# A nanobody against a DUF721 helical face

The target is a DUF721 domain-containing protein from Endomicrobium, or possibly one domain of it. The binding site is a helical surface mixing nonpolar and charged side chains. All structures and outcomes here are computed, and none has been checked by experiment.

Target sequence: MSWTRSEEIISLLKKNLGLDEDFFTIRKIWEKEIGIGGTEIYGYKSGTIFVQTQSSAASFELTARKKEIIKKLNQYIGSSKIKNIKVKIK

Starting nanobody: QVQLAESGGGLVQAGGSLRLSCAASGRFPNIDTMGWFRQAPGKERDFVAGINTEEGEYYYADSVKGRFTITRDNYKNTLYLQMDSLKPEDTAVYYCKGYVSDGRGYESGDVWGQGTLVTVSS

Predicted structure:
Amino acid sequence: MSWTRSEEIISLLKKNLGLDEDFFTIRKIWEKEIGIGGTEIYGYKSGTIFVQTQSSAASFELTARKKEIIKKLNQYIGSSKIKNIKVKIK
Amino acid sequence: QVQLAESGGGLVQAGGSLRLSCAASGRFPNIDTMGWFRQAPGKERDFVAGINTEEGEYYYADSVKGRFTITRDNYKNTLYLQMDSLKPEDTAVYYCKGYVSDGRGYESGDVWGQGTLVTVSS
């Protein structure tokens, strides 16, 4: 019976790419509730959300509100697992 | 409570320079992030430059890169904007903005100065 092994391999690949269940939950909340235009999360790993943006203004605003955003996201997911946000400009 | 006061605005010829200052006063739990914004007549307030001292990051709008330099004197709690090679399109009221936390890192607030007018004549 090897279907369980295939699921485990897929799960490990998703985890290594930062595309696990937590990532998709955080992305949904980000899109609905955070509302900073021109931003998109592209990963979540080891407590850090990875965000990309096209403008220095958006990057500045995210950095300025980082602690507020982390608090809000953790409240939505009912935990304290989110520790940081890292931002890059594409 | 934090209060921000801008100074250094005025009338200057195109190609000239001005240095804006933003003095922060009052009780400071923590101000990690400060920035400059500007509003030309009939337009929305636009981002100019920002600094985050915790991350050591500097941010500039594309329209001012290479001409404006943001700096901060943490000892004096003063934010500066050095504006060189000024153009008529830089004419605006310039506002200082601070992002203030309550010292616990879980809350933030926005504080704006009253603004200082910069007029660049051709």

Numbering runs sequentially along each chain, without an antibody scheme. The site stretches from target Ser56 to Lys71. Initially, nanobody Thr33, Phe37, Phe47, Tyr59 and Tyr99 surround target Phe60, while the third binding loop, CDR3, reaches toward target Arg65 and Lys71. Each step makes replacements in the nanobody and is compared with the baseline, the best design so far.

## CDR3 and its neighbours along the helix

What do Ser101Tyr and Glu107Leu do in CDR3? Prediction: affinity rises, and both enter the baseline. Neither original residue has a steady contact. Tyr101 now rests on target Ala64 and hydrogen-bonds to its backbone, while Leu107 lies against target Arg65, whose long stem can accommodate a nonpolar neighbour. These additions may outweigh the lost salt bridge between nanobody Glu54 and target Lys67.

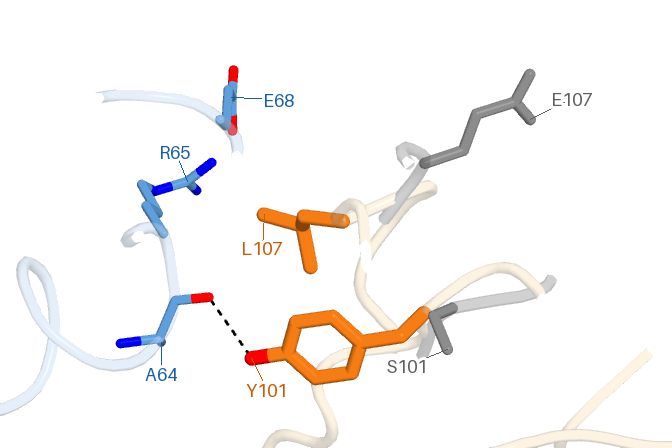
Ser101Tyr and Glu107Leu appear near target Ala64, Arg65 and Glu68, with old side chains gray, new ones orange and target residues blue. Dashes in these pictures mark polar contacts in a single prediction; the text follows the consensus of the predictions, so the two can differ.

How does the loop take Tyr101Thr with Tyr106Lys? Prediction: a loss of affinity, so the baseline stays. The shorter threonine gives up both contacts with target Ala64. Tyr106 lies against target Lys67 and Lys71, whereas Lys106 brings a positive charge near Lys71, probably adding repulsion.

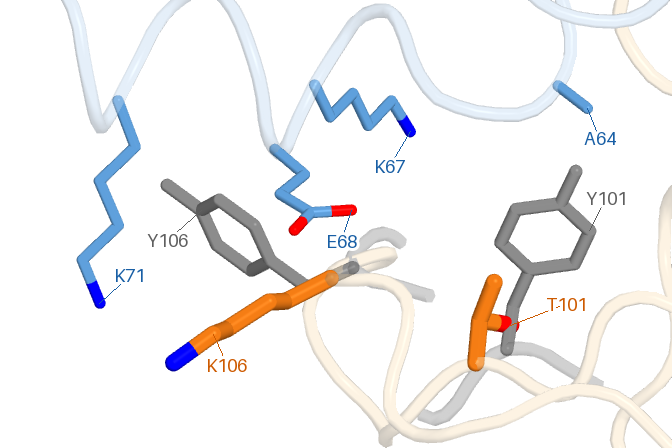
Tyr101Thr and Tyr106Lys are shown with target Ala64, Lys67, Glu68 and Lys71.

What about Gly50Ala in CDR2 alongside Leu107Val? Prediction: affinity falls sharply. Ala50 presses on target Phe60, which glycine only grazes, and Val107 still meets target Arg65. Nanobody Arg104 also comes near the like charge of target Lys71. Crowding or repulsion may contribute, but the contacts do not clearly explain so large a drop.

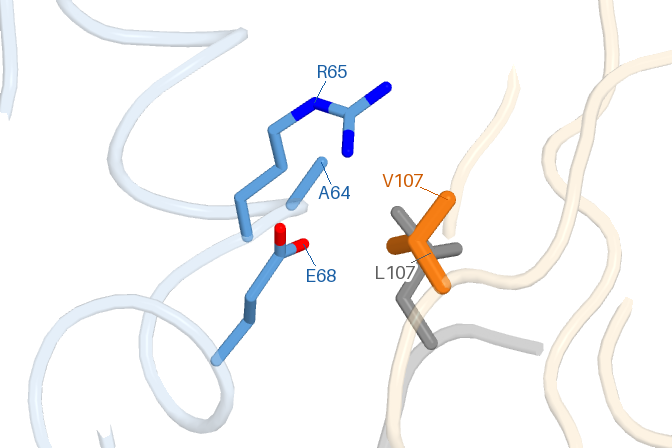
Leu107Val is shown with target Ala64, Arg65 and Glu68.

Suppose CDR3 takes Tyr99Phe and Gly105Thr? Prediction: the pair destabilizes the complex. Phe99 keeps a ring against target Phe60 and Ala64, but lacks the hydroxyl that bonds to target Glu61. Thr105 gains contact with target Lys71, where glycine only brushes Lys67. The missing hydrogen bond is a plausible cost, though it is not tested alone.

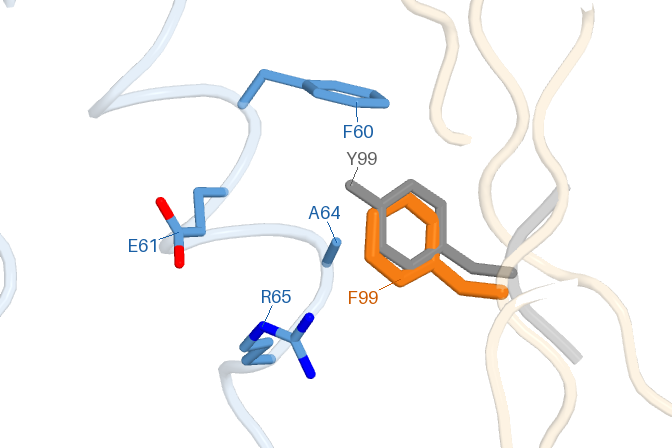
Tyr99Phe is shown with target Phe60, Glu61, Ala64 and Arg65.

## Around target Phe60 and Thr63

Where do Tyr59Asn in CDR2 and Tyr106Trp lead? Prediction: affinity decreases. Tyr59 covers target Ser59 and Phe60 and hydrogen-bonds to Thr63, but the smaller asparagine only skims the surface. Trp106 keeps the same two lysine partners, and nanobody Tyr99 loses its hold on target Glu61. The thinner coverage at position 59 is one likely cause.

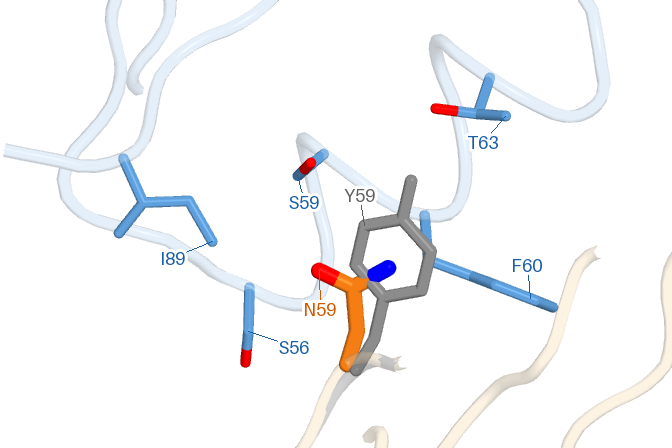
Tyr59Asn is shown with target Ser56, Ser59, Phe60, Thr63 and Ile89.

What follows from Asn52Asp, Tyr99Phe and Leu107Arg together? Prediction: a large loss of affinity. Asp52 stays against target Thr63, while Phe99 again forfeits the bond to target Glu61. Arg107 forms a salt bridge with target Glu68 but also sits beside Arg65. Where opposite charges lie this close, attracting one can mean being repelled by the other.

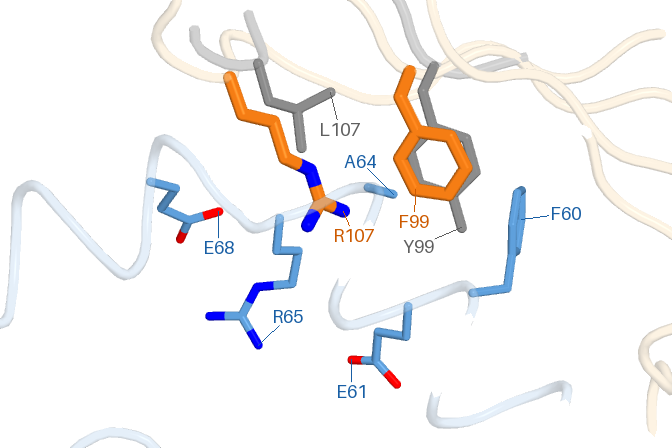
Tyr99Phe and Leu107Arg are shown with target Phe60, Glu61, Ala64, Arg65 and Glu68.

How do Thr33Ala in CDR1 and Gly105Ser fare? Prediction: they stabilize the complex and join the baseline. Ala33 touches target Phe60 and Ala64 as threonine does, and Ser105 has no steady partner. Nanobody Asp32 gains a salt bridge with target Lys67, and nanobody Asn52 bonds to the backbone of target Thr63, although CDR3 loses two hydrogen bonds. The smaller alanine may let the neighbouring loops settle better.

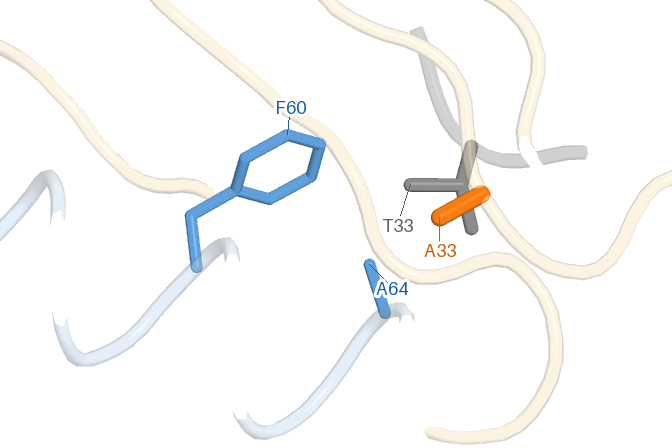
Thr33Ala is shown with target Phe60 and Ala64.

What happens with Ala33Phe and Tyr59Leu? Prediction: affinity drops steeply, and no reliable binding arrangement emerges. In the baseline both positions touch target Phe60. A phenyl ring may not fit where alanine sits, and leucine cannot supply the tyrosine's hydrogen bond to target Thr63.

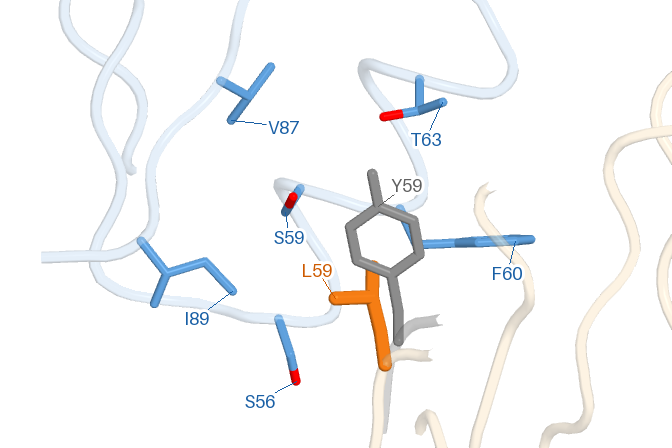
Tyr59Leu is shown with target Ser56, Ser59, Phe60, Thr63, Val87 and Ile89.

And Asn52Met with Tyr106Gly and Ser108Ile? Prediction: a gain in affinity, so all three are carried forward. Met52 trades a hydrogen bond to the target backbone for packing across target Phe60, Thr63 and Ala64, a patch suited to its flexible, nonpolar chain. Ile108 lies on target Arg65 and Glu68 and bonds to Glu68 through its backbone, where serine has no steady contact. Tyr106 has no steady partner by now, so its ring may be dispensable. Nanobody Ser105 also gains a backbone bond to target Lys71.

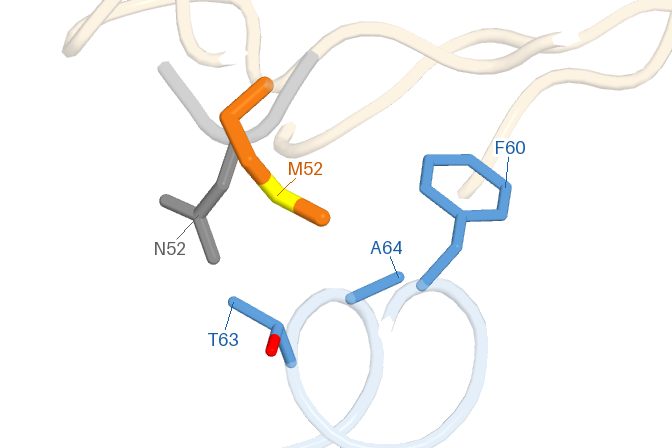
Asn52Met is shown with target Phe60, Thr63 and Ala64.

## The rim of the interface

What is the effect of Glu57Lys in CDR2 with Ser105Thr? Prediction: affinity is essentially unchanged, and the baseline stands. Glu57 only grazes target Thr63, and Lys57 has no steady contact. Thr105 preserves the bond to target Lys71, which uses the nanobody backbone and need not depend on the side chain.

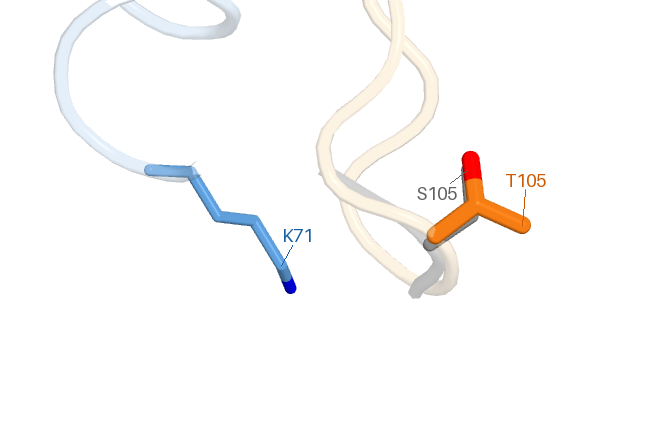
Ser105Thr is shown with target Lys71.

And if Glu57Lys is paired with Asp102Asn in CDR3? Prediction: again no appreciable change. Lys57 stays clear of the target, and neither residue at position 102 engages it steadily. Charge seems to matter little at these peripheral positions.

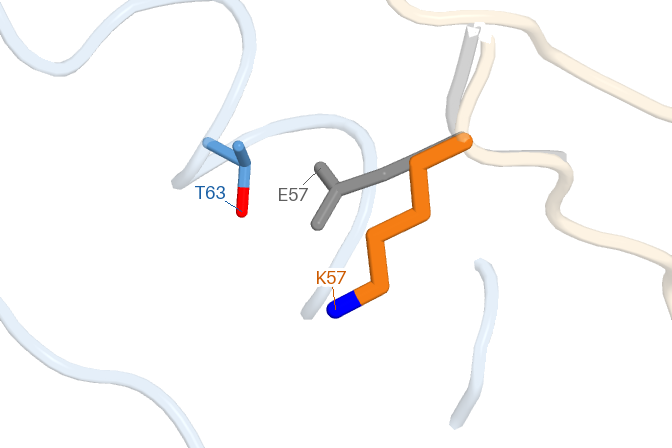
Glu57Lys is shown with target Thr63.

## From target Phe60 to Lys71

What comes of Ala33Trp and Ser105Trp? Prediction: the complex is strongly destabilized, leaving no dependable model of the new contacts. Ala33 sits against target Phe60 and Ala64, and Ser105 bonds to target Lys71. Either tryptophan could intrude, but the earlier result with phenylalanine suggests limited room at position 33.

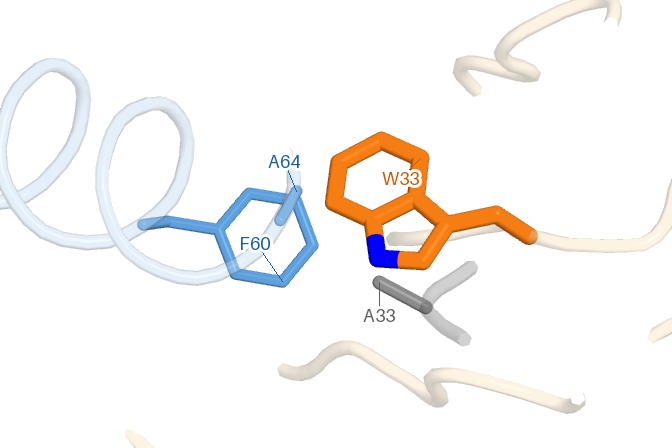
Ala33Trp is shown with target Phe60 and Ala64.

How does CDR3 respond to Tyr99Asp and Leu107His? Prediction: affinity falls far, and the nanobody's placement becomes uncertain. Tyr99 spans target Phe60, Glu61, Ala64 and Arg65. Aspartate lacks that reach and could put a negative charge near Glu61, while histidine makes the leucine's contact point on target Glu68 more polar.

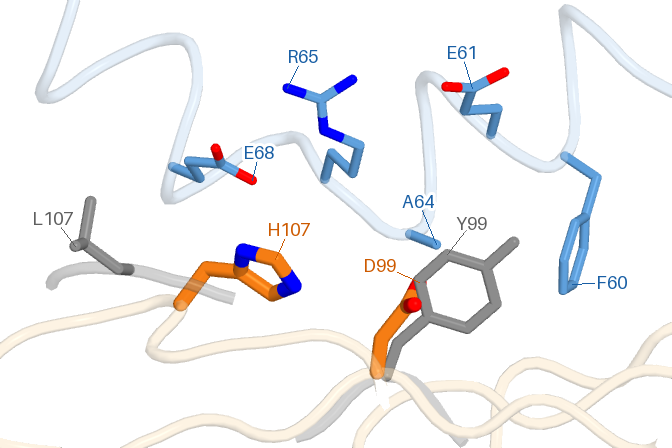
Tyr99Asp and Leu107His are shown with target Phe60, Glu61, Ala64, Arg65 and Glu68.

What do Tyr59Arg, Tyr101Lys and Ile108Asn bring? Prediction: a steep decrease in affinity. Arg59 touches target Phe60 and bonds to Thr63, but leaves Ser59. Lys101 abandons the tyrosine's packing on target Lys67, and Asn108 loses the isoleucine's hold on target Arg65 and Glu68. Nanobody Asp32 also loses its salt bridge, suggesting a widely loosened interface.

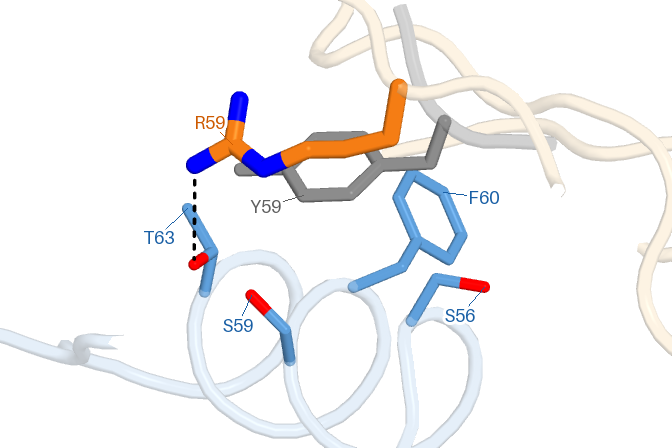
Tyr59Arg is shown with target Ser56, Ser59, Phe60 and Thr63.

What about Asp32Ile with Tyr99His? Prediction: a large loss, with no trustworthy structure for the complex. Isoleucine cannot form the aspartate's salt bridge to target Lys67. Histidine keeps a ring at position 99, but may be too short to cover target Phe60 and reach Glu61 as tyrosine does.

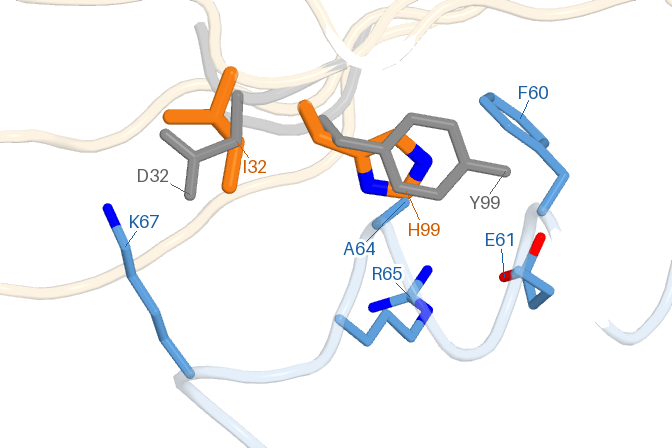
Asp32Ile and Tyr99His are overlaid on the baseline's pose, near target Phe60, Glu61, Ala64, Arg65 and Lys67.

Where do Gly50Met and Tyr99Gln leave the design? Prediction: affinity is much lower, and the binding geometry is unresolved. Gly50 sits just beside target Phe60, where methionine may cause crowding, as alanine may have earlier. Glutamine can form hydrogen bonds, but lacks the broad face that Tyr99 lays on the helix.

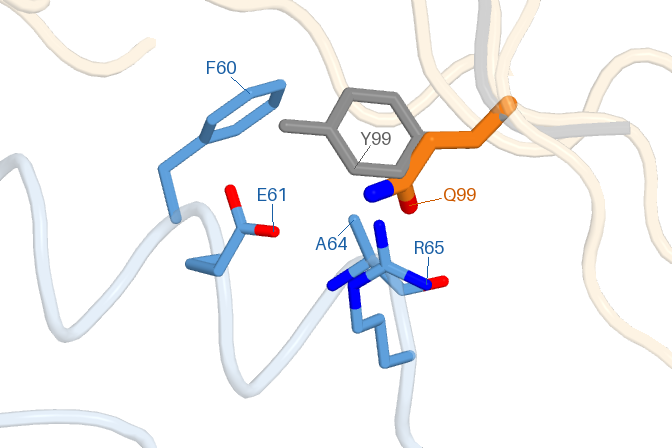
Tyr99Gln is overlaid on the baseline's pose, near target Phe60, Glu61, Ala64 and Arg65.

## Near target Glu68 and Lys71

What do Ser105Thr and Ile108Thr change? Prediction: affinity holds about level, so neither is adopted. Thr108, branched like isoleucine, keeps the packing on target Arg65 and Glu68 and the backbone bond, and adds another hydrogen bond to Glu68. Thr105 lets go of target Lys71, but nanobody Gly103 bonds there instead, perhaps compensating.

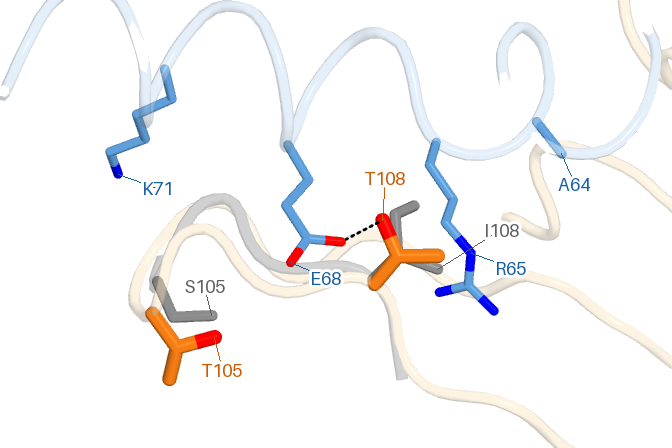
Ser105Thr and Ile108Thr are shown with target Ala64, Arg65, Glu68 and Lys71.

How does Phe28Thr in CDR1 combine with Ser105Thr? Prediction: neither a clear gain nor a clear loss. Position 28 has no steady target contact before or after. Thr105 only brushes target Lys71, and nanobody Ile108 loses its backbone bond to target Glu68, so neither bond seems essential.

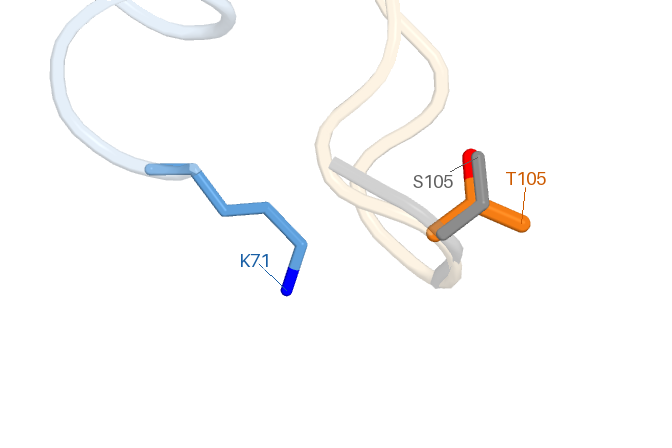
Ser105Thr is shown with target Lys71.

## What this target wants

The best design is the baseline that carries Thr33Ala, Asn52Met, Ser101Tyr, Gly105Ser, Tyr106Gly, Glu107Leu and Ser108Ile. Its predicted affinity is far above that of the starting nanobody, and its interface is modelled with confidence.

Final nanobody: QVQLAESGGGLVQAGGSLRLSCAASGRFPNIDAMGWFRQAPGKERDFVAGIMTEEGEYYYADSVKGRFTITRDNYKNTLYLQMDSLKPEDTAVYYCKGYVYDGRSGLIGDVWGQGTLVTVSS

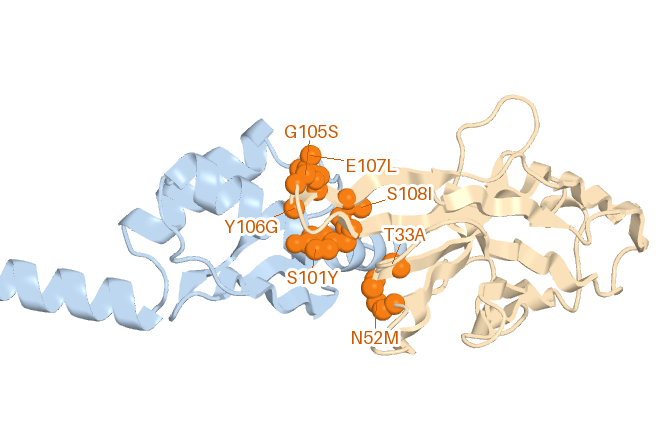
The final complex shows the target in pale blue and the nanobody in pale orange, with side chains that differ from the start as orange spheres.

Because replacements come in groups, individual credit remains an inference. The predictions favor a close nonpolar fit around target Phe60 and Ala64: small nanobody residues at 33 and 50, methionine at 52, and aromatic rings from Phe47, Tyr59 and Tyr99. Tyr99 also bonds to target Glu61, and every variant without it loses predicted affinity.

Further along, they favor nanobody Tyr101 against target Lys67, Leu107 against target Glu68, and isoleucine or threonine at 108 across target Arg65 and Glu68. Nanobody Asp32, Lys97 and Asp110 pair with target Lys67, Glu61 and Arg65, respectively. Nanobody positions 28, 57 and 102 tolerate the changes tried, and 105 accepts serine or threonine.

The predictions argue against added bulk at nanobody positions 33 and 50, giving up the tyrosines at 59, 99 and 101, and placing new positive charges beside target Arg65 or Lys71.